# Fitting a nanobody to the helices and strand of an NTF2 domain

The chemical problem at this site was how to cover a largely nonpolar surface while satisfying the polar groups scattered through it. Prolines, small aliphatic side chains and aromatic rings lay among amides, charges and exposed backbone, all of which need partners once water is displaced. The target was an NTF2 domain-containing protein from rosids, possibly just one domain of the full protein.

Target sequence: MAASIPEAPIPPPDVVGNAFVHQYYLILHQSPELVHRFYQDDSKLGRPEEGGIMSTTTTMHAINEKILSLGYGEFRAEITTVDSQESYDGGVLVLVTGYLTGNDNVRQKFTQSFFLAPQDKGYFVLNDVFRYVDDAKLQNGNLMLSIVLKVQPLLTRVRDG

Starting nanobody: QVQLVESGGGSVQPGESLRLSCQASGRISSLFVMAWYRQAPGKQRELVARIFHDGTTNYGDSAWGRFTISRDNTRNTVYLQMTSLNVEDTAVYYCNGLRTSRGARFGFELYWGRGTQVTVSS

Co-folded model of the target and the binder:
């Protein structure tokens, strides 16, 4: 008989994602000068720049400079969804949607993806990709989605019923 | 560190109820999440229910509609109220707690109890 002792369970991906998101955005707001410590030198931090181009920043030092330049201490996060999946080599993929709200109470919708790579008794952020979700396209054109849709029609009209 | 001690297990007949308790010890009275898992012989440990520090709960498929997790922060205790028990609920039930590190290094400390046996048989 093989005497297999079960390994001590690690936290499931959805617990990891929820706990990480809670801590990350709290620190981002309260102590942005510390946020780079969630990363390592081989981490990649993606942020949109003017013109919509995604910049990629690497090294903890440069990530710190980038985060500070973005002024996150002036914002608080309202998290709408957190989705998590177990991924390659024990990592956890985390998708966040929510809003960043400045001191003027203007809410800006965002999505952000993290890949959390395992480290001793924890995780660090290996990849981080952030985008604001801009609703201007929806204001301008109900037609933006009609190209998507012939399988999924845009619903200005509910139906034939 | 935090020690977790389960109680309330035992033998019951199908249709009966049990309430499990898990008391946490240690310096901090709040954990980010506490949970009940169970393991039947020959099976993998599976989530039964969990409760986050903000009171949000999740339930595993096996617990749906029959079990309720609750938390008493003043006593550092988590409860699992189990109703309508059937023979498939026979397992060792484990209390689990997770504490996150403070600050900007994301780490976990996991705590497990030794388990309490629940047996449902006619």
């Amino acid at each position: 008989m093989a005497a297999s002792i079960p390994e001590a369970p690690i936290p499931p991906p959805d617990v990891v994602g929820n706990a990480f998101v809670h801590q990350y955005y709290l620190i981002l707001h309260q102590s942005p000068e510390l946020v780079h410590r969630f990363y390592q030198d081989d981490s990649k931090l993606g942020r949109p720049e003017e013109g919509g181009i995604m910049s990629t920043t690497t090294t903890m030092h440069a990530i710190n400079e980038k985060i500070l330049s973005l002024g996150y201490g002036e914002f608080r996060a309202e998290i709408t969804t957190v989705d998590s999946q177990e991924s390659y080599d024990g990592g956890v993929l985390v998708l966040v949607t929510g809003y960043l709200t400045g001191n003027d109470n203007v809410r800006q919708k965002f999505t952000q993806s993290f890949f959390l790579a395992p480290q001793d008794k924890g995780y660090f952020v290996l990849n981080d990709v952030f985008r604001y979700v801009d609703d201007a396209k929806l204001q301008n054109g109900n037609l933006m989605l009609s190209i998507v849709l012939k399988v999924q029609p845009l619903l200005t009209r509910v139906r034939d019923g | 560190q935090v020690q977790l001690v389960e109680s309330g297990g035992g033998s019951v007949q199908p249709g009966e109820s049990l309430r499990l308790s898990c008391q946490a010890s240690g310096r901090i009275s709040s954990l980010f999440v506490m949970a009940w898992y169970r393991q039947a012989p020959g099976k993998q440990r599976e989530l039964v229910a969990r409760i986050f520090h903000d009171g949000t709960t999740n339930y595993g498929d096996s617990a749906w509609g029959r079990f309720t997790i609750s938390r008493d922060n003043t006593r550092n205790t988590v409860y699992l109220q189990m109703t309508s028990l059937n023979v498939e609920d026979t397992a060792v039930y484990y209390c689990n707690g997770l504490r996150t590190s403070r600050g900007a290094r994301f780490g976990f400390e996991l705590y497990w109890g030794r388990g309490t046996q629940v047996t449902v048989s006619s």

Numbering runs sequentially along each chain, without an antibody scheme. Nothing was measured: the structures were predicted, and each change was judged by computation on the modelled interface. Every round was compared with the best design so far, called the template.

At the start, the binder's CDR3 ran from the target's N-terminal prolines to its helices and paired with its backbone at F38, K121 and Y123. CDR1 and CDR2 faced the target helix carrying D14 to H22.

## CDR3 between the helices and the strand

In round 1, F106V was predicted to weaken binding greatly. The binder's phenylalanine had nestled among target A19, F20, Q23, F38 and Y123, its backbone hydrogen-bonded to that of Y123. With valine, no reliable pose emerged. A short, branched side chain probably could not fill the space the ring had occupied.

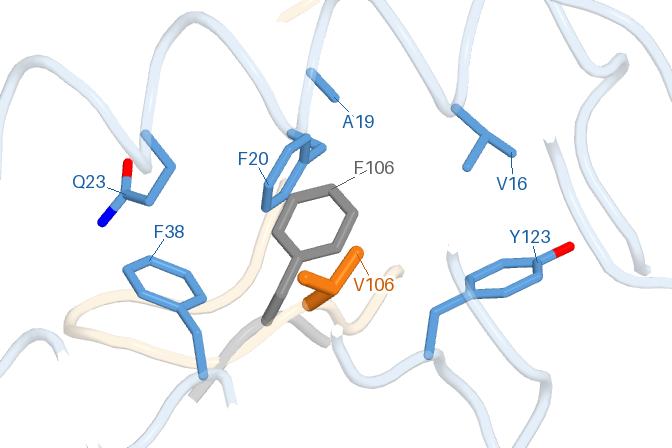
F106V beside target A19, F20, Q23, F38 and Y123, with the old side chain gray, the new one orange and target residues blue. Each close-up shows one of several predicted models, with close polar atoms joined by dashes; a bond that most other predictions lack is treated as absent in the text.

Round 2 tried F106Y, which was a poorer predicted binder. The nanobody adopted a different pose, with the tyrosine against target R37 and M60 instead of in the original pocket. That mostly nonpolar pocket may have offered neither room nor a partner for the added hydroxyl.

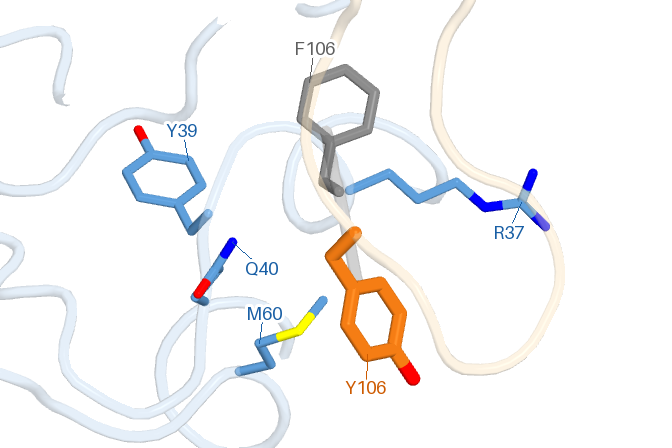
F106Y near target R37, Y39, Q40 and M60, with the old binder laid onto the new pose.

S101E, in round 3, was expected to hurt badly. The binder's serine had hydrogen-bonded through its backbone to target Q23, and the glutamate variant could not be placed with confidence. Since glutamate has the same backbone groups, its bulk or charge was the likelier problem.

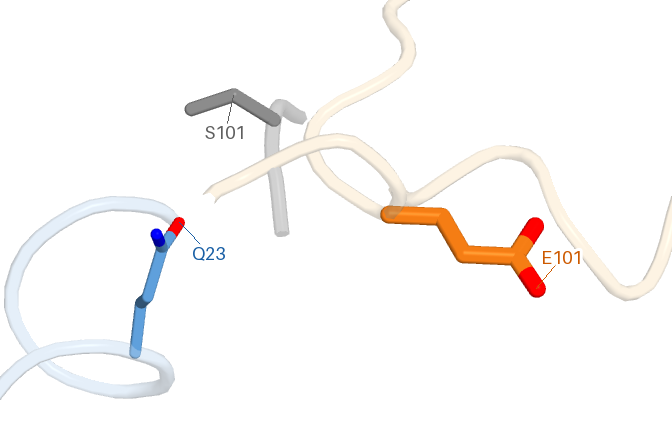
S101E beside target Q23, with the variant laid onto the earlier design's pose.

Round 4 made R102Y next door, and it was predicted to diminish binding. The arginine had only grazed target Q23, yet the tyrosine left the pose uncertain. So faint a contact did not explain the result.

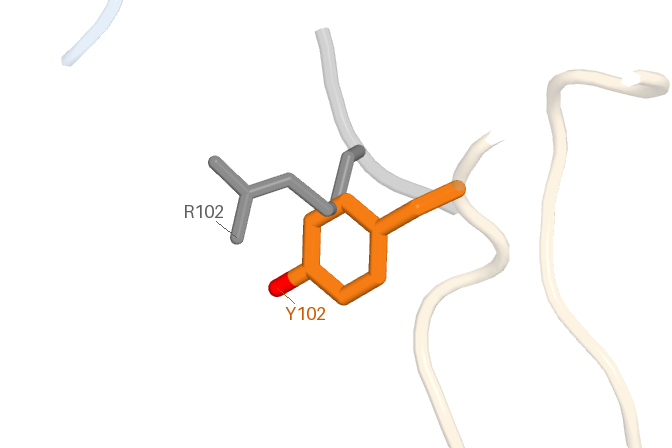
R102Y laid onto the earlier design's pose, with no target residue near enough to draw.

A104F gave a poorer predicted binder in round 5. The alanine had tucked against target L34, R37 and F38, with a backbone hydrogen bond to F38, whereas the phenylalanine rested only on R37. Binder G103 also lost its hydrogen bond to target Q23, and binder L110 its contact with target I10. The ring was apparently too large to let the loop sit close.

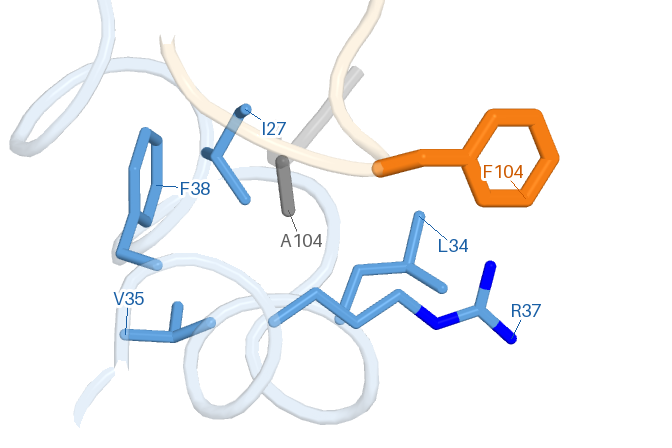
A104F among target I27, L34, V35, R37 and F38.

In round 6, G107T was predicted to boost binding. Glycine had merely brushed target K121 and G122, but threonine packed against both. A β-branched residue also favors an extended backbone, which plausibly suited a position between neighbors already paired with the target's main chain. G107T entered the template.

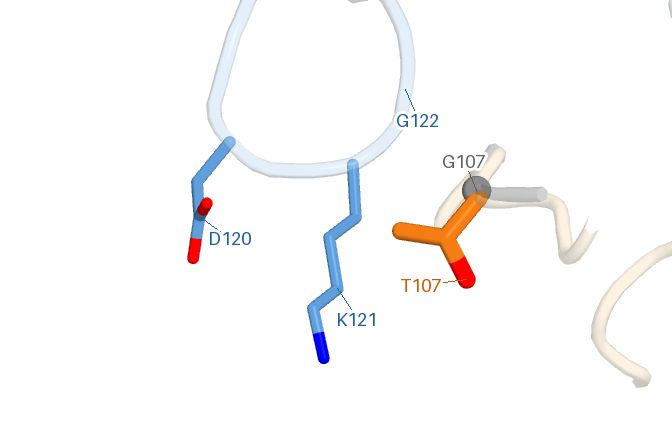
G107T alongside target D120, K121 and G122.

T100A, in round 7, was expected to hurt. The threonine had been in marginal contact with target A19 and Q23, and alanine retained only the touch on Q23. Little changed at the interface, so the threonine may have mattered more for the loop's own shape. It was kept.

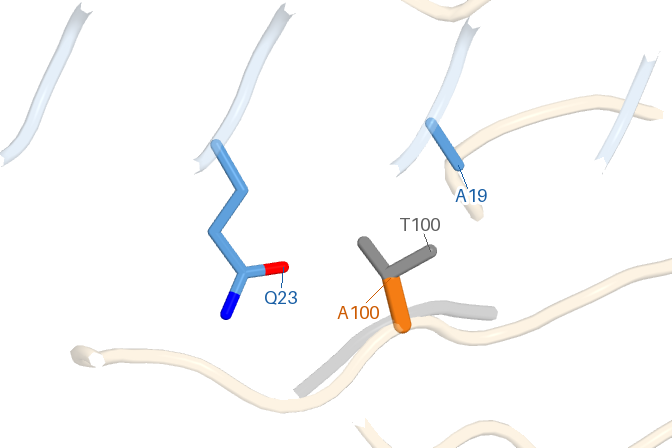
T100A near target A19 and Q23.

## CDR2 and the acidic end of the helix

Round 8 introduced R50N, which was predicted to diminish binding sharply. The binder's arginine had formed a salt bridge with target D14 and lain against V15. Asparagine, shorter and neutral, lost the bridge and hardly reached V15. The pose shifted, and binder L110 came away from target I10. Arginine's charge and reach both seemed to help position the nanobody.

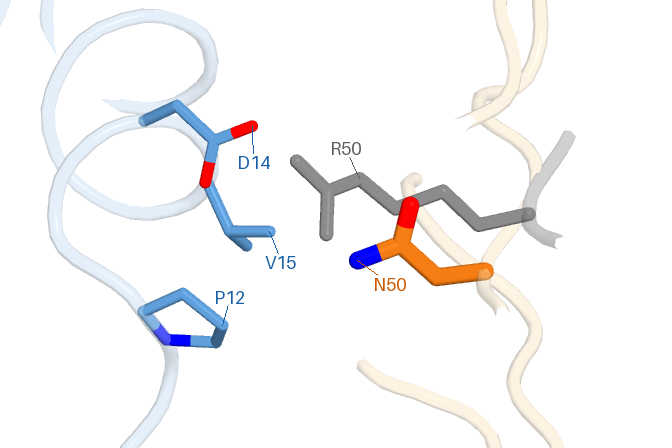
R50N facing target P12, D14 and V15.

## CDR3 by the prolines and the central glutamine

F108Y, in round 9, was predicted to strengthen binding substantially. Both rings lay against target P11, K121, G122 and Y123 and kept the backbone hydrogen bond to K121, while binder T107 gave up its packing on K121. The contacts therefore did not account for the gain, although a hydroxyl might suit a spot bordered by loop backbone. The template now carried G107T+F108Y.

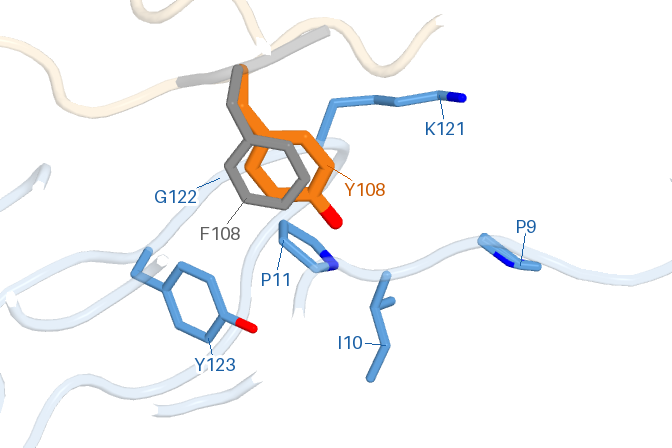
F108Y among target P9, I10, P11, K121, G122 and Y123.

Round 10 tested S101G, which left predicted binding essentially unchanged. Glycine made the same backbone hydrogen bond to target Q23, suggesting that the serine hydroxyl contributed little. With nothing gained, serine stayed in the template.

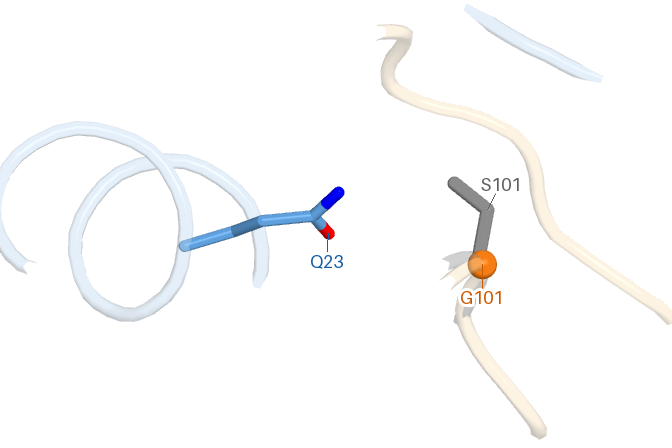
S101G next to target Q23.

## The middle of the helix

In round 11, F32L was a much poorer predicted binder. The CDR1 phenylalanine had spanned target N18, A19 and H22, but leucine reached only A19. Binder H53 also lost its packing on H22, and a contact gained between binder F106 and target Q23 did not compensate. The broad ring seemed to cover the helix and support its CDR2 neighbor in a way that hydrophobicity alone could not.

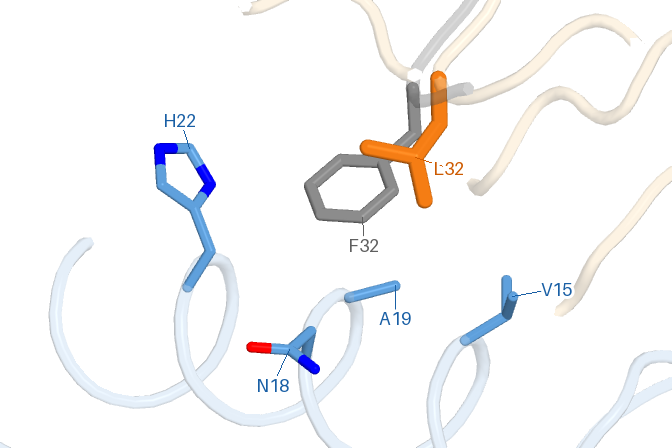
F32L against target V15, N18, A19 and H22.

S101T was predicted to weaken binding in round 12. The backbone hydrogen bond to target Q23 survived, so the contacts offered no explanation. Taken with glutamate and glycine, the result suggested that this part of the loop had little room for anything larger than serine.

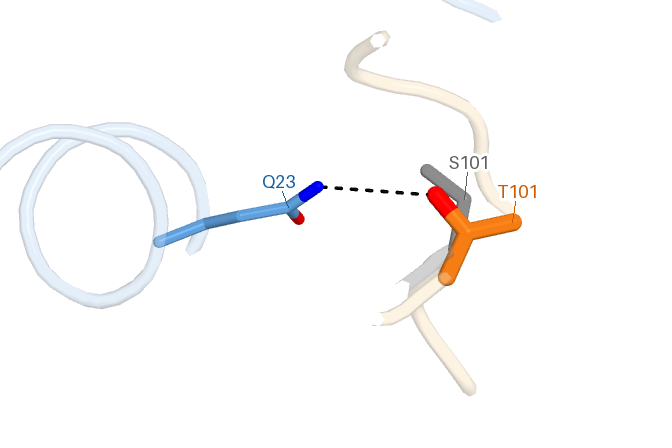
S101T beside target Q23.

Round 13 brought F52Y, which was expected to help. The CDR2 phenylalanine had made no consistent contact with the target, whereas tyrosine packed against target N18 and hydrogen-bonded to it. An asparagine amide can both donate and accept hydrogen bonds, making it a natural partner for the hydroxyl. F52Y joined G107T+F108Y in the template.

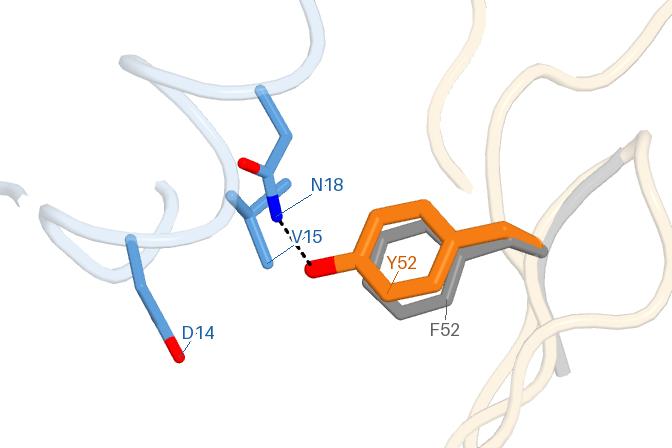
F52Y near target D14, V15 and N18.

V33I, in round 14, was predicted to diminish binding severely. The binder's valine had scarcely touched target V15, and isoleucine packed against it, so the contacts alone did not explain the loss. The extra carbon may have crowded the helix or neighboring binder side chains. A new contact evidently need not mean a better fit.

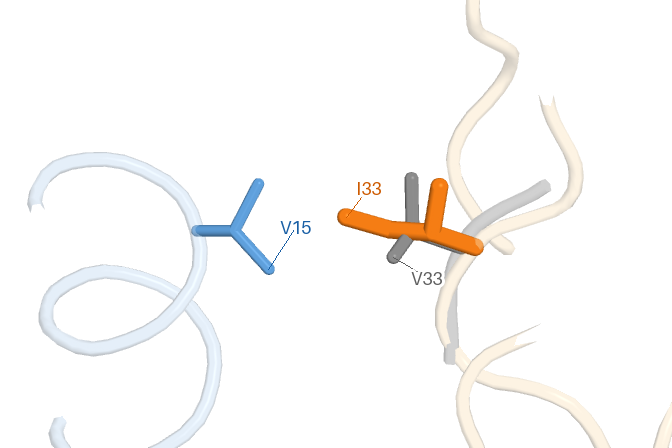
V33I opposite target V15.

In round 15, F32D was expected to hurt heavily. Aspartate held none of the ring's contacts with target N18, A19 and H22, and binder H53 again parted from H22. A small carboxylate is costly to desolvate and offers little to the methyl group of A19. As with leucine, losing the flat ring was probably the central problem.

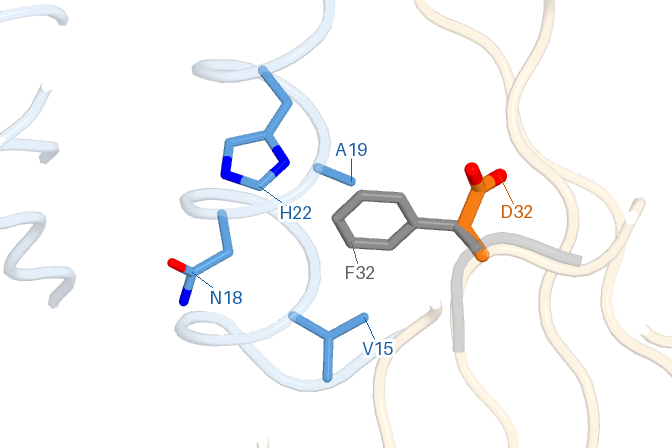
F32D facing target V15, N18, A19 and H22.

## The aromatic pocket

Round 16 made F106L, which was predicted to weaken binding. Leucine kept the packing on target A19, F20 and Y123 and the backbone bond to Y123, but no longer reached F38. Binder A104 lost its backbone hydrogen bond to F38, and binder T107 its packing on target G122. Incomplete filling of the pocket appeared to loosen the loop on both sides.

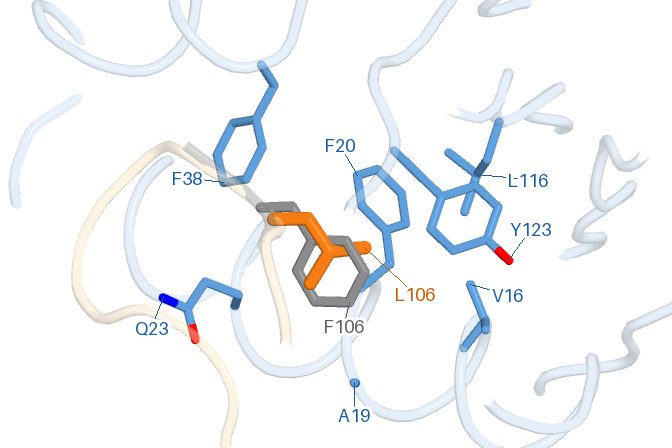
F106L among target V16, A19, F20, Q23, F38, L116 and Y123.

Round 17 repeated F106V on the current template, and it was again a far poorer predicted binder. This time a pose held, with valine against target F20, F38 and Y123 and still backbone-bonded to Y123, though out of contact with A19. Binder S101 and R105 lost their backbone hydrogen bonds to target Q23, as did A104 to F38. Binder Y108 gained packing on target V16 and a hydrogen bond to its backbone, but this was not enough. The smaller side chain seemed unable to hold the surrounding loop in place.

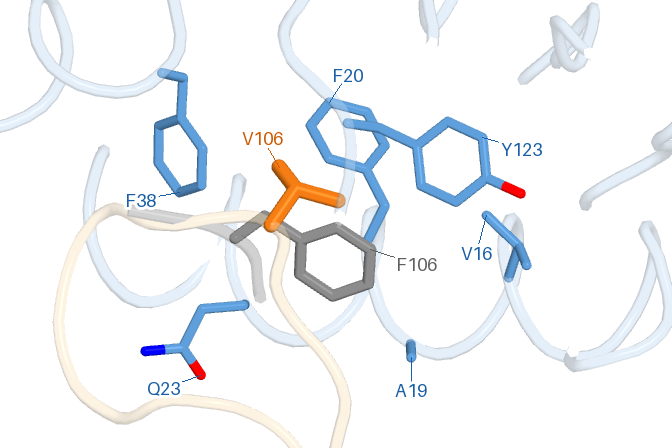
F106V among target V16, A19, F20, Q23, F38 and Y123.

## The whole interface

The best design carried F52Y+G107T+F108Y and was a far better predicted binder than the starting nanobody, with a confidently modelled interface. Its framework also took part, with R45 and W112 against target P9 and Y94 against target I5.

Final nanobody: QVQLVESGGGSVQPGESLRLSCQASGRISSLFVMAWYRQAPGKQRELVARIYHDGTTNYGDSAWGRFTISRDNTRNTVYLQMTSLNVEDTAVYYCNGLRTSRGARFTYELYWGRGTQVTVSS

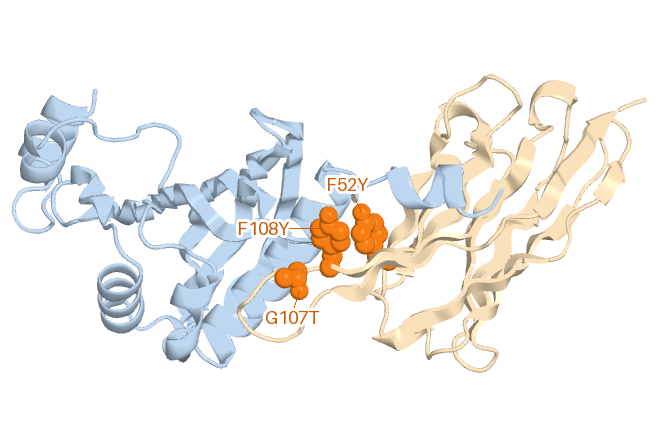
The final complex, with the target pale blue, the binder pale orange and the side chains that differ from the start as orange spheres.

The predictions favored a CDR3 anchored by phenylalanine at 106, in the pocket formed by target A19, F20, F38 and Y123, where both smaller aliphatics and tyrosine fared worse. They preferred threonine at 107 along target G122 and tyrosine at 108 by target P11. The preceding stretch, which bonded through its backbone to target Q23 and F38, did best with serine or glycine at 101 and alanine at 104, and with T100 and R102 left in place.

Along the helix, the predictions favored arginine at binder position 50 for target D14, tyrosine at 52 for target N18, and phenylalanine at 32 across target N18, A19 and H22. They argued against shrinking the rings at 32 and 106, removing the salt bridge, or adding bulk at 33, 101 and 104. In these models the target rewarded small additions beside anchors that were left intact.